The target was the molybdopterin synthase sulfur carrier subunit of Haemophilus influenzae.

Target sequence: MLNVLFFAQTRELIGVDAIQLEDDFATAEAVREHLAQKGDKWALALEKGKLLVAINQTLMPLESAVKNGDEIAFFPPVTGG

Starting minibinder: SLSAEERLRRAFFRRFLRALLEFGISEFEQEVFNLMFEELQRRGISSPADIDRFLREMFRKYGSLAGIRRALQQ

Folding the sequences together gives this model.
Amino acid sequence: MLNVLFFAQTRELIGVDAIQLEDDFATAEAVREHLAQKGDKWALALEKGKLLVAINQTLMPLESAVKNGDEIAFFPPVTGG
Amino acid sequence: SLSAEERLRRAFFRRFLRALLEFGISEFEQEVFNLMFEELQRRGISSPADIDRFLREMFRKYGSLAGIRRALQQ
């Protein structure tokens, strides 16, 4: 199970702070792709190239491995709102 | 299972990001996050209210991520 968090504009576009995913994912990119397919606002909020990811509170490349129990945060570069 | 430190780090991270937005700071800097988390641990801070107070005090006192980095790297 992964705990996925959304902050700033990403959270505002999606409309939720957090979700839990029970599926297995190899990487944070796989998580991003999966979530981006949920609808247009998800695809916009999670657009590759405009997104940072933190895995267990450390900024990482999207290609980084994830495992059961990880916390994954997606957010844009932080700008005052 | 999560250790006490891992739980604290998760709680701090969520509040750190909210504080960046509150103070209009435009970017996340991993080094500053790490230094502030270490300082939070040195002070024995663990409650949500004390985490928020710590974050606001640090951002107000030093005014920027660069200022905090310089202060905490001593």
């Amino acid at each position: 199970m992964l705990n996925v968090l959304f902050f700033a504009q990403t959270r505002e576009l999606i409309g939720v702070d957090a979700i839990q995913l029970e599926d297995d994912f190899a990487t944070a990119e796989a998580v991003r792709e999966h979530l981006a397919q949920k609808g247009d606002k998800w695809a916009l909020a999670l657009e590759k190239g405009k997104l940072l990811v933190a895995i267990n509170q450390t900024l990482m490349p999207l290609e980084s491995a994830v495992k059961n129990g990880d916390e994954i945060a997606f957010f844009p570069p932080v700008t005052g709102g | 299972s999560l250790s006490a430190e891992e739980r604290l780090r998760r709680a701090f991270f969520r509040r750190f990001l909210r504080a960046l937005l509150e103070f209009g700071i435009s970017e996340f800097e991993q080094e500053v996050f790490n230094l502030m988390f270490e300082e939070l641990q040195r002070r024995g801070i663990s409650s949500p209210a004390d985490i928020d107070r710590f974050l606001r005090e640090m951002f107000r006192k030093y005014g920027s991520l660069a200022g905090i980095r310089r202060a905490l790297q001593q």

All structures and binding outcomes described here were predicted by a computer model, not measured.

The first variant put phenylalanine in place of Arg10 and valine in place of Ile25 in the binder. Arg10, on the first helix, had hydrogen-bonded to the target's Gly69 backbone and rested against Glu71, while Ile25, in the following loop, grazed target Val78 and Thr79. Predicted binding was greatly reduced. No reliable pose emerged, possibly because phenylalanine could not replace arginine's polar contacts.

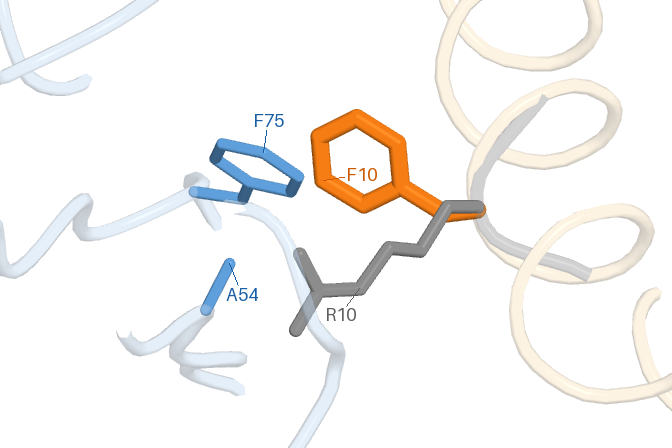
Phenylalanine (orange) in place of Arg10 (gray), old and new binders superposed, with target Ala54 and Phe75 (blue). Dashes in these pictures mark polar contacts in a single prediction; the text goes by what most predictions agree on, which may be fewer bonds.

Next came tyrosine in place of Arg10, methionine in place of Ser26 and lysine in place of Gln30. Besides Arg10's bond, the old contacts included a backbone pairing between loop residue Ser26 and target Val78, and hydrogen bonds from Gln30, on the second helix, to the target backbone at Gln57 and Leu59. This was a far poorer predicted binder than the start. Its placement was uncertain, perhaps because several hydrogen-bonding positions changed together.

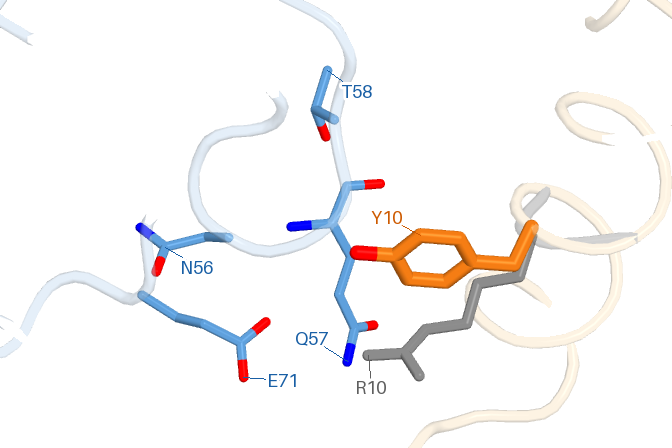
Tyrosine in place of Arg10, binders superposed, with target Gln57 and Glu71.

Another variant carried threonine in place of Arg9, isoleucine in place of Ser26 and methionine in place of Gln30. Like Gln30, first-helix Arg9 had bonded to the target's Gln57 backbone. The variant came out far behind in the prediction. It could not be placed confidently, plausibly because threonine lacks arginine's reach and methionine lacks glutamine's amide.

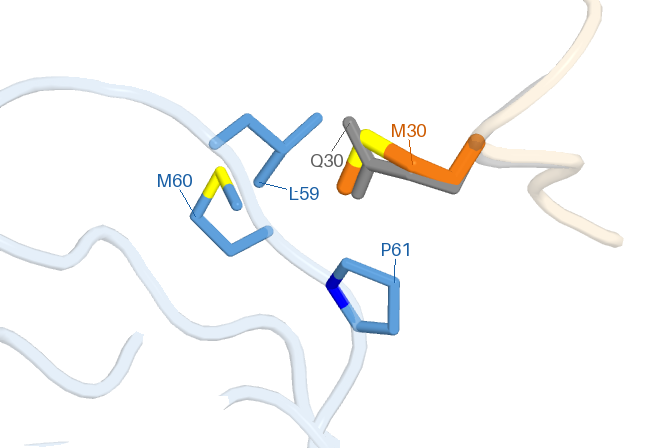
Methionine in place of Gln30, binders superposed, with target Leu59, Met60 and Pro61.

The first helix then received phenylalanine in place of Arg18, which had no steady contact, and glutamate in place of Leu21, which lay against target Ala8 and Val78. Predicted binding improved, and this became the working design. Phe18 met the target's Phe7, while Glu21 kept the Ala8 contact, bonded to its backbone and formed a salt bridge with target Arg11. Aromatic packing, charge pairing or both may have helped.

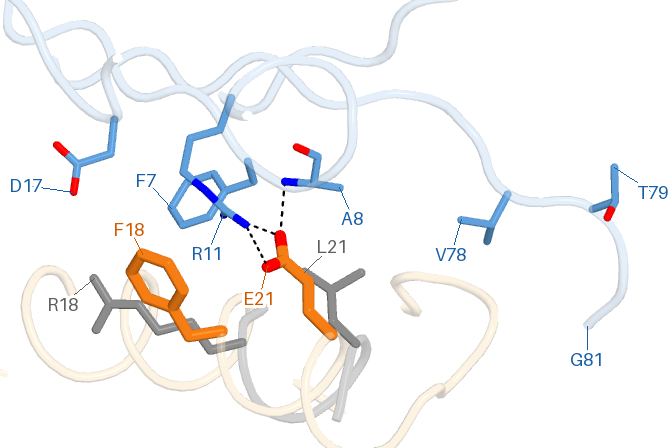
Glutamate in place of Leu21 and phenylalanine in place of Arg18, with target Phe7, Ala8 and Arg11.

Tyrosine in place of Arg14 was paired with methionine in place of Phe28. On the first helix, Arg14 had brushed target Leu5, Phe7 and Ala18; in the loop, Phe28 sat against target Leu59 and Phe75. The result was predicted to bind much more weakly. No dependable pose formed, and losing the ring from that hydrophobic patch was one possible cause.

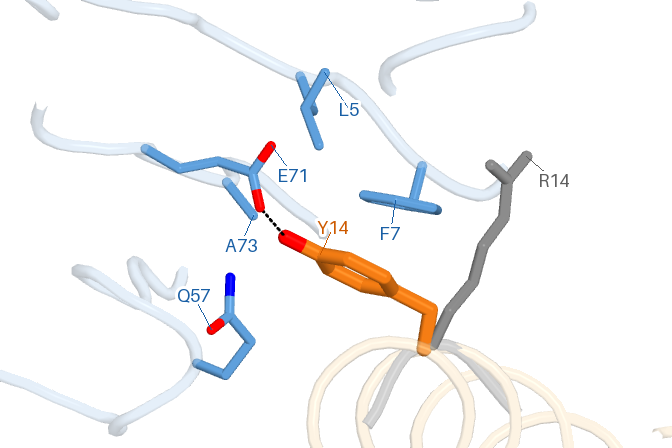
Tyrosine in place of Arg14, binders superposed, with target Leu5, Phe7 and Glu71.

The following variant had tyrosine in place of Arg9 and serine in place of both Glu27 and Glu29 in the loop. Arg9 had leaned on target Gln57 and Glu27 on target Val78, while Glu29 had no regular partner. Predicted binding was sharply reduced. Without a trustworthy pose, no single mutation could be blamed.

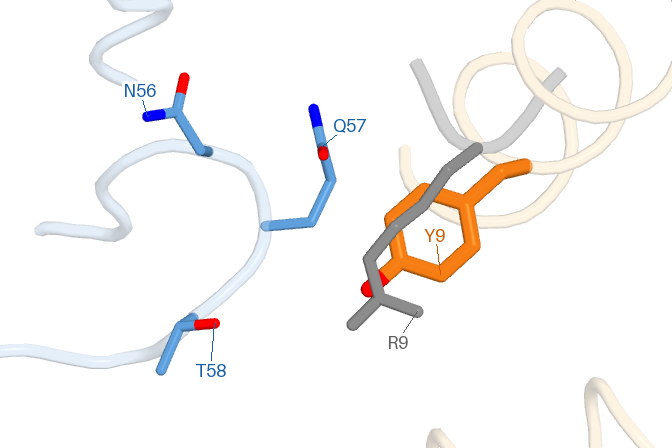
Tyrosine in place of Arg9, with target Asn56, Gln57 and Thr58.

Glycine in place of Ser26 came with glutamate in place of Asn34. Ser26 by then only skimmed the target's tail, Val78 to Gly81, and second-helix Asn34 made no steady contact. The pair came out ahead in the prediction and was carried forward. Gly26 lightly touched target Thr79, and Glu34 grazed target Gln57 and Thr58. Elsewhere, Arg9 gained a bond to target Thr58 and the binder's Phe13 reached target Phe7, although Glu21 lost its Ala8 bond and neared the target's like-charged Glu12. A more flexible loop may have let the helices settle differently.

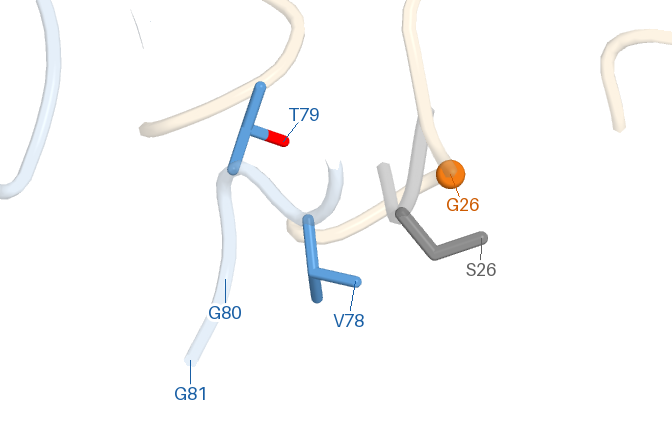
Glycine in place of Ser26, with target Val78 through Gly81.

The binder next took leucine in place of Ala11, methionine in place of Leu17 and aspartate in place of its third-helix Glu57. Only Leu17, on the first helix, had steadily engaged the target, at Phe7 and Phe75. This was a better predicted binder and became the working design. Met17 touched the same rings, and the other two residues stayed out of contact. Flexible methionine may fit aromatic surfaces better, though the contacts alone did not explain the gain.

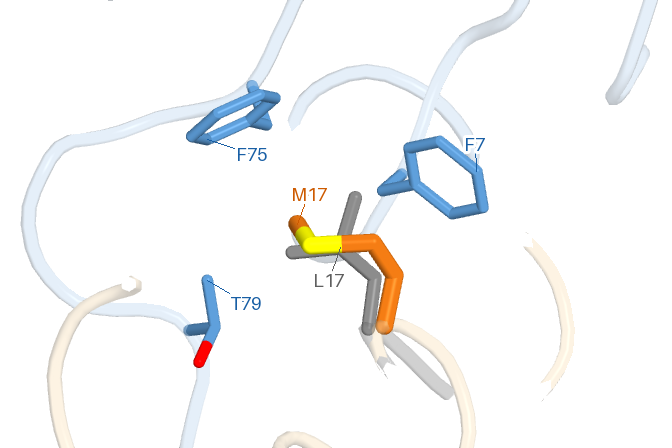
Methionine in place of Leu17, with target Phe7 and Phe75.

Leucine in place of Phe28 was tried with asparagine in place of Phe33. The loop ring had covered target Leu59 and Phe75, and the second-helix ring target Gln57. The prediction put this variant far behind. Leu28 kept both partners, but Asn33 scarcely reached Gln57, and Arg9 lost its bonds to target Gln57 and Thr58. Phe33 may have braced that polar network, though the smaller residue at 28 could also have mattered.

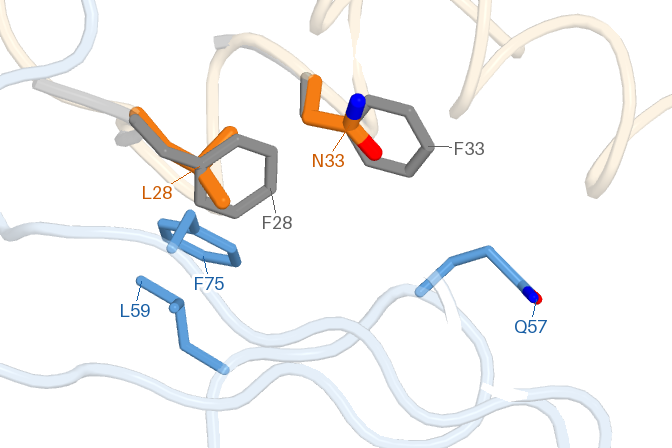
Leucine in place of Phe28 and asparagine in place of Phe33, with target Gln57, Leu59 and Phe75.

A further variant combined leucine in place of Arg10, glycine in place of Arg14 and aspartate in place of Glu21. On the target, these had respectively engaged Gly69 and Glu71, brushed Leu5 and Phe7, and bonded to Arg11 and, once again, Ala8. Much weaker binding was predicted. The pose was unresolved; lost polar contacts and glycine's tendency to loosen helices were both plausible causes.

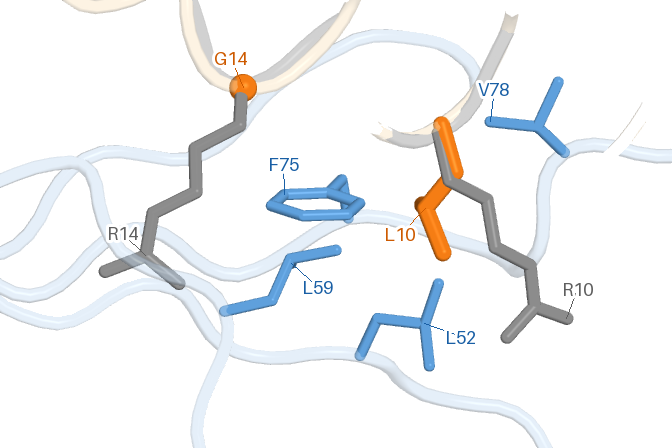
Leucine in place of Arg10 and glycine in place of Arg14, binders superposed, with target Leu59 and Phe75.

Then came glutamine in place of Arg9, asparagine in place of Phe13 and tyrosine in place of Gln30. Arg9 and Gln30 had held the target's Gln57 to Leu59 loop, while first-helix Phe13 nestled among target Phe7, Ala54, Gln57 and Ala73. This made a far poorer predicted binder. No convincing pose remained, probably because central hydrophobic packing and neighbouring hydrogen bonds were disturbed together.

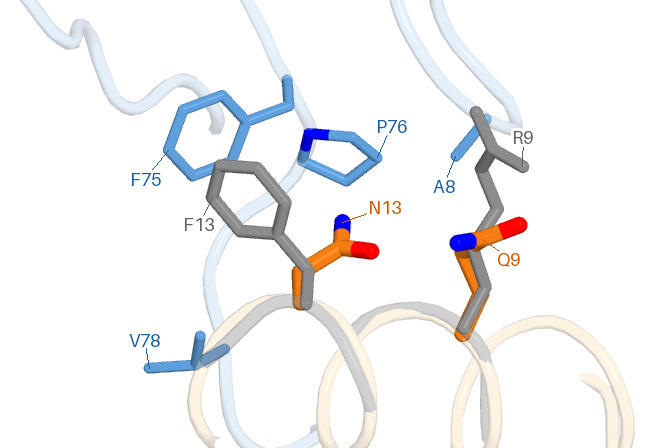
Asparagine in place of Phe13 and glutamine in place of Arg9, binders superposed, with target Ala8 and Phe75.

The next binder had leucine in place of Met17, asparagine in place of Glu34 and glutamate in place of Asp57. Met17 had lain on target Phe7 and Phe75, Glu34 had grazed target Gln57 and Thr58, and Asp57 had no partner. Predicted binding was reduced. Leu17 kept both rings, and the binder's Leu20 and Glu27 gained contacts with the target's tail. However, bonds from Arg9 to target Gln57 and Thr58 and from Gly26 to target Thr79 were lost, which may have outweighed those gains.

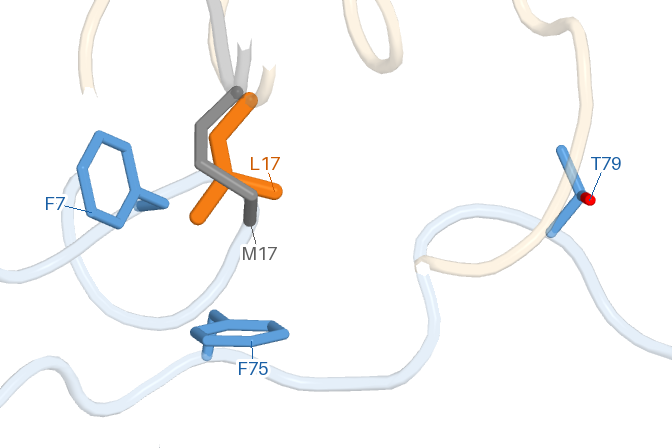
Leucine in place of Met17, with target Phe7, Phe75 and Thr79.

On the third helix, asparagine in place of Asp50 and alanine in place of Arg56 altered residues with no steady target contact. Predicted binding was essentially unchanged, and neither mutation was kept. The new side chains did not engage the target either, which likely explained the result.

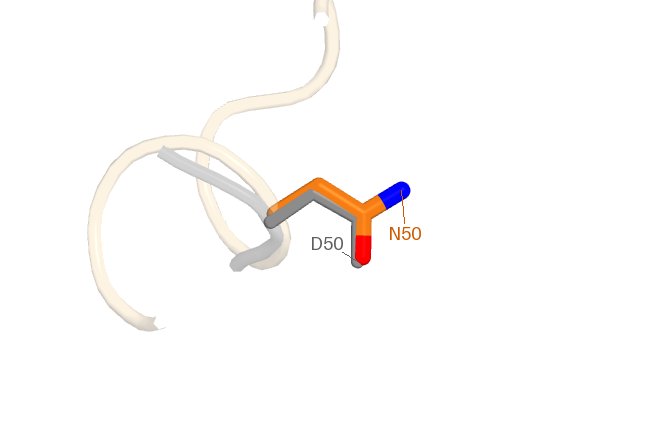
Asparagine in place of Asp50, with no target residue near enough to show.

Histidine in place of Leu20, tryptophan in place of Glu27 and leucine in place of Glu34 followed. Glu27 had rested on target Pro77, Leu20 had skimmed target Thr79 and Gly80, and Glu34 had made only glancing contacts. The prediction came out about level, so the working design stood. Trp27 spread over target Ala8, Phe75 and Pro77 to Thr79 and bonded to the Pro76 backbone, while His20 and Leu34 made no lasting contact. The gain may have been offset as Arg9 lost bonds to target Gln57 and Thr58 and Phe13 left target Ala54.

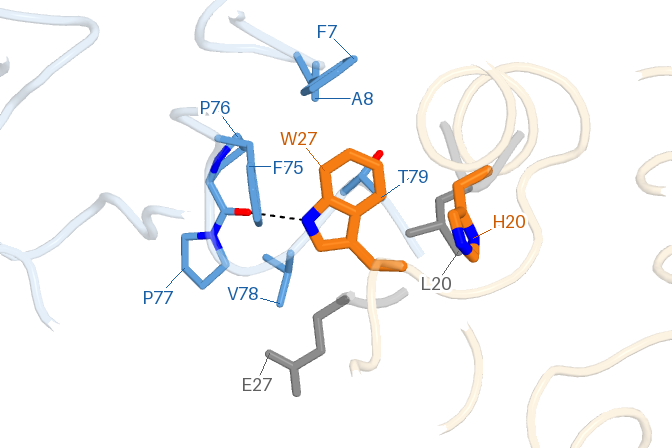
Tryptophan in place of Glu27 and histidine in place of Leu20, with target Ala8 and Phe75 through Thr79.

Leucine in place of Met17 was then combined with methionine in place of Glu21. The old residues had met the target's two rings and its Ala8 and Arg11, respectively. Predicted binding was greatly reduced. Leu17 kept its partners and Met21 still touched Ala8, but the salt bridge and Ala8 backbone bond were gone, as was Gly26's bond to target Thr79. The drop exceeded that of the previous return to Leu17, suggesting that Glu21's carboxylate mattered.

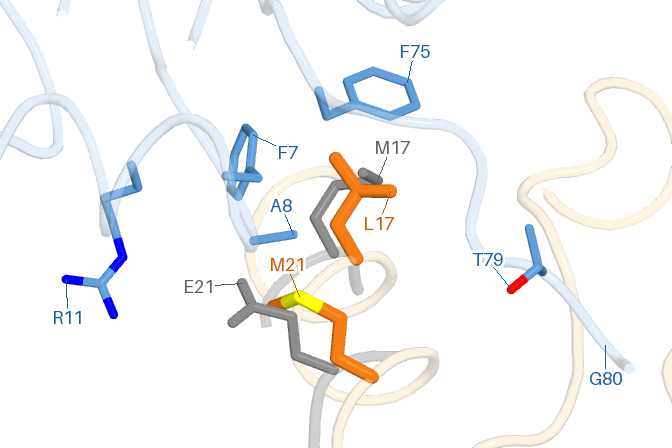
Methionine in place of Glu21 and leucine in place of Met17, with target Phe7, Ala8, Arg11 and Phe75.

Another pairing put leucine in place of Met17, against those same rings, and serine in place of Gly26, whose backbone bonded to target Thr79. It was predicted to bind more weakly. Leu17 retained both rings, Ser26 paired with the Thr79 backbone and Ile25 added bonds to the target's tail, but Phe13 lost target Phe7. Every return to Leu17 had fallen behind, hinting at a preference for methionine, though none isolated it.

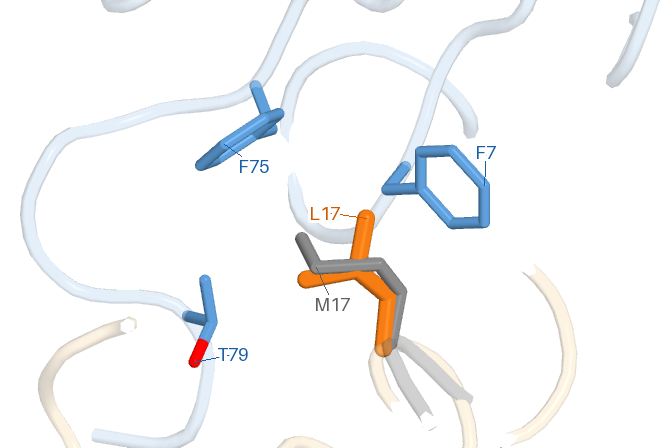
Leucine in place of Met17, shown with target Phe7, Phe75 and Thr79.

Serine in place of Arg9 was tested with asparagine in place of Leu20 and tyrosine in place of Phe33. Arg9 had bonded to target Gln57 and Thr58, Phe33 had flanked Gln57, and Leu20 had brushed the target's tail. This was a poorer predicted binder. Ser9 still bonded to Gln57 and Tyr33 lay against it, while Asn20 bonded to target Thr79 and Phe18 reached target Arg11. Serine was probably too short to reproduce arginine's wider network.

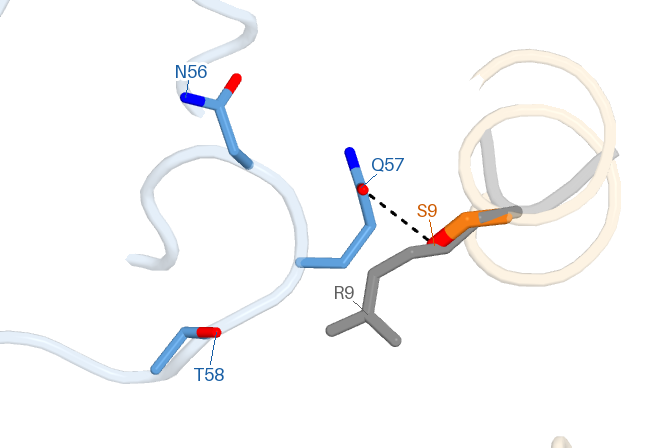
Serine in place of Arg9, with target Asn56, Gln57 and Thr58.

The best design overall carried Leu11, Met17, Phe18, Glu21, Gly26, Glu34 and Asp57. It was a far better predicted binder than the start, with a confidently modelled interface.

Final sequence: SLSAEERLRRLFFRRFMFALEEFGIGEFEQEVFELMFEELQRRGISSPADIDRFLRDMFRKYGSLAGIRRALQQ

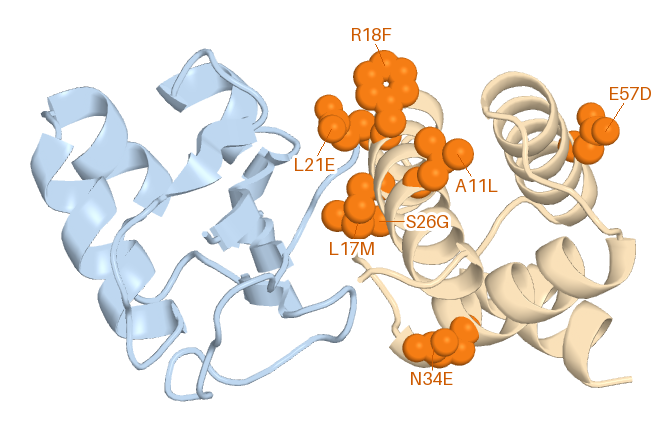
The final complex, with the target pale blue, the binder pale orange and side chains differing from the start as orange spheres.

The predictions favored a hydrophobic centre on the binder: an aromatic ring at 13 over target Phe7, Ala54 and Ala73, methionine at 17 against target Phe7 and Phe75, and phenylalanine at 28 on target Leu59 and Phe75. Around it they favored long polar side chains: Arg9 and Gln30 bonding to the target's Gln57 to Leu59 loop with Phe33 alongside, Arg10 reaching target Gly69, and Glu21 pairing with target Arg11. Gly26 appeared to suit the loop facing the target's tail.

Because mutations always came in groups, each preference remained an inference. The predictions argued against shortening the polar anchors or making them hydrophobic, and against giving up the rings at 13, 28 and 33. Extra contacts with the target's tail brought no predicted advantage when Arg9 or Phe13 lost contacts at the same time.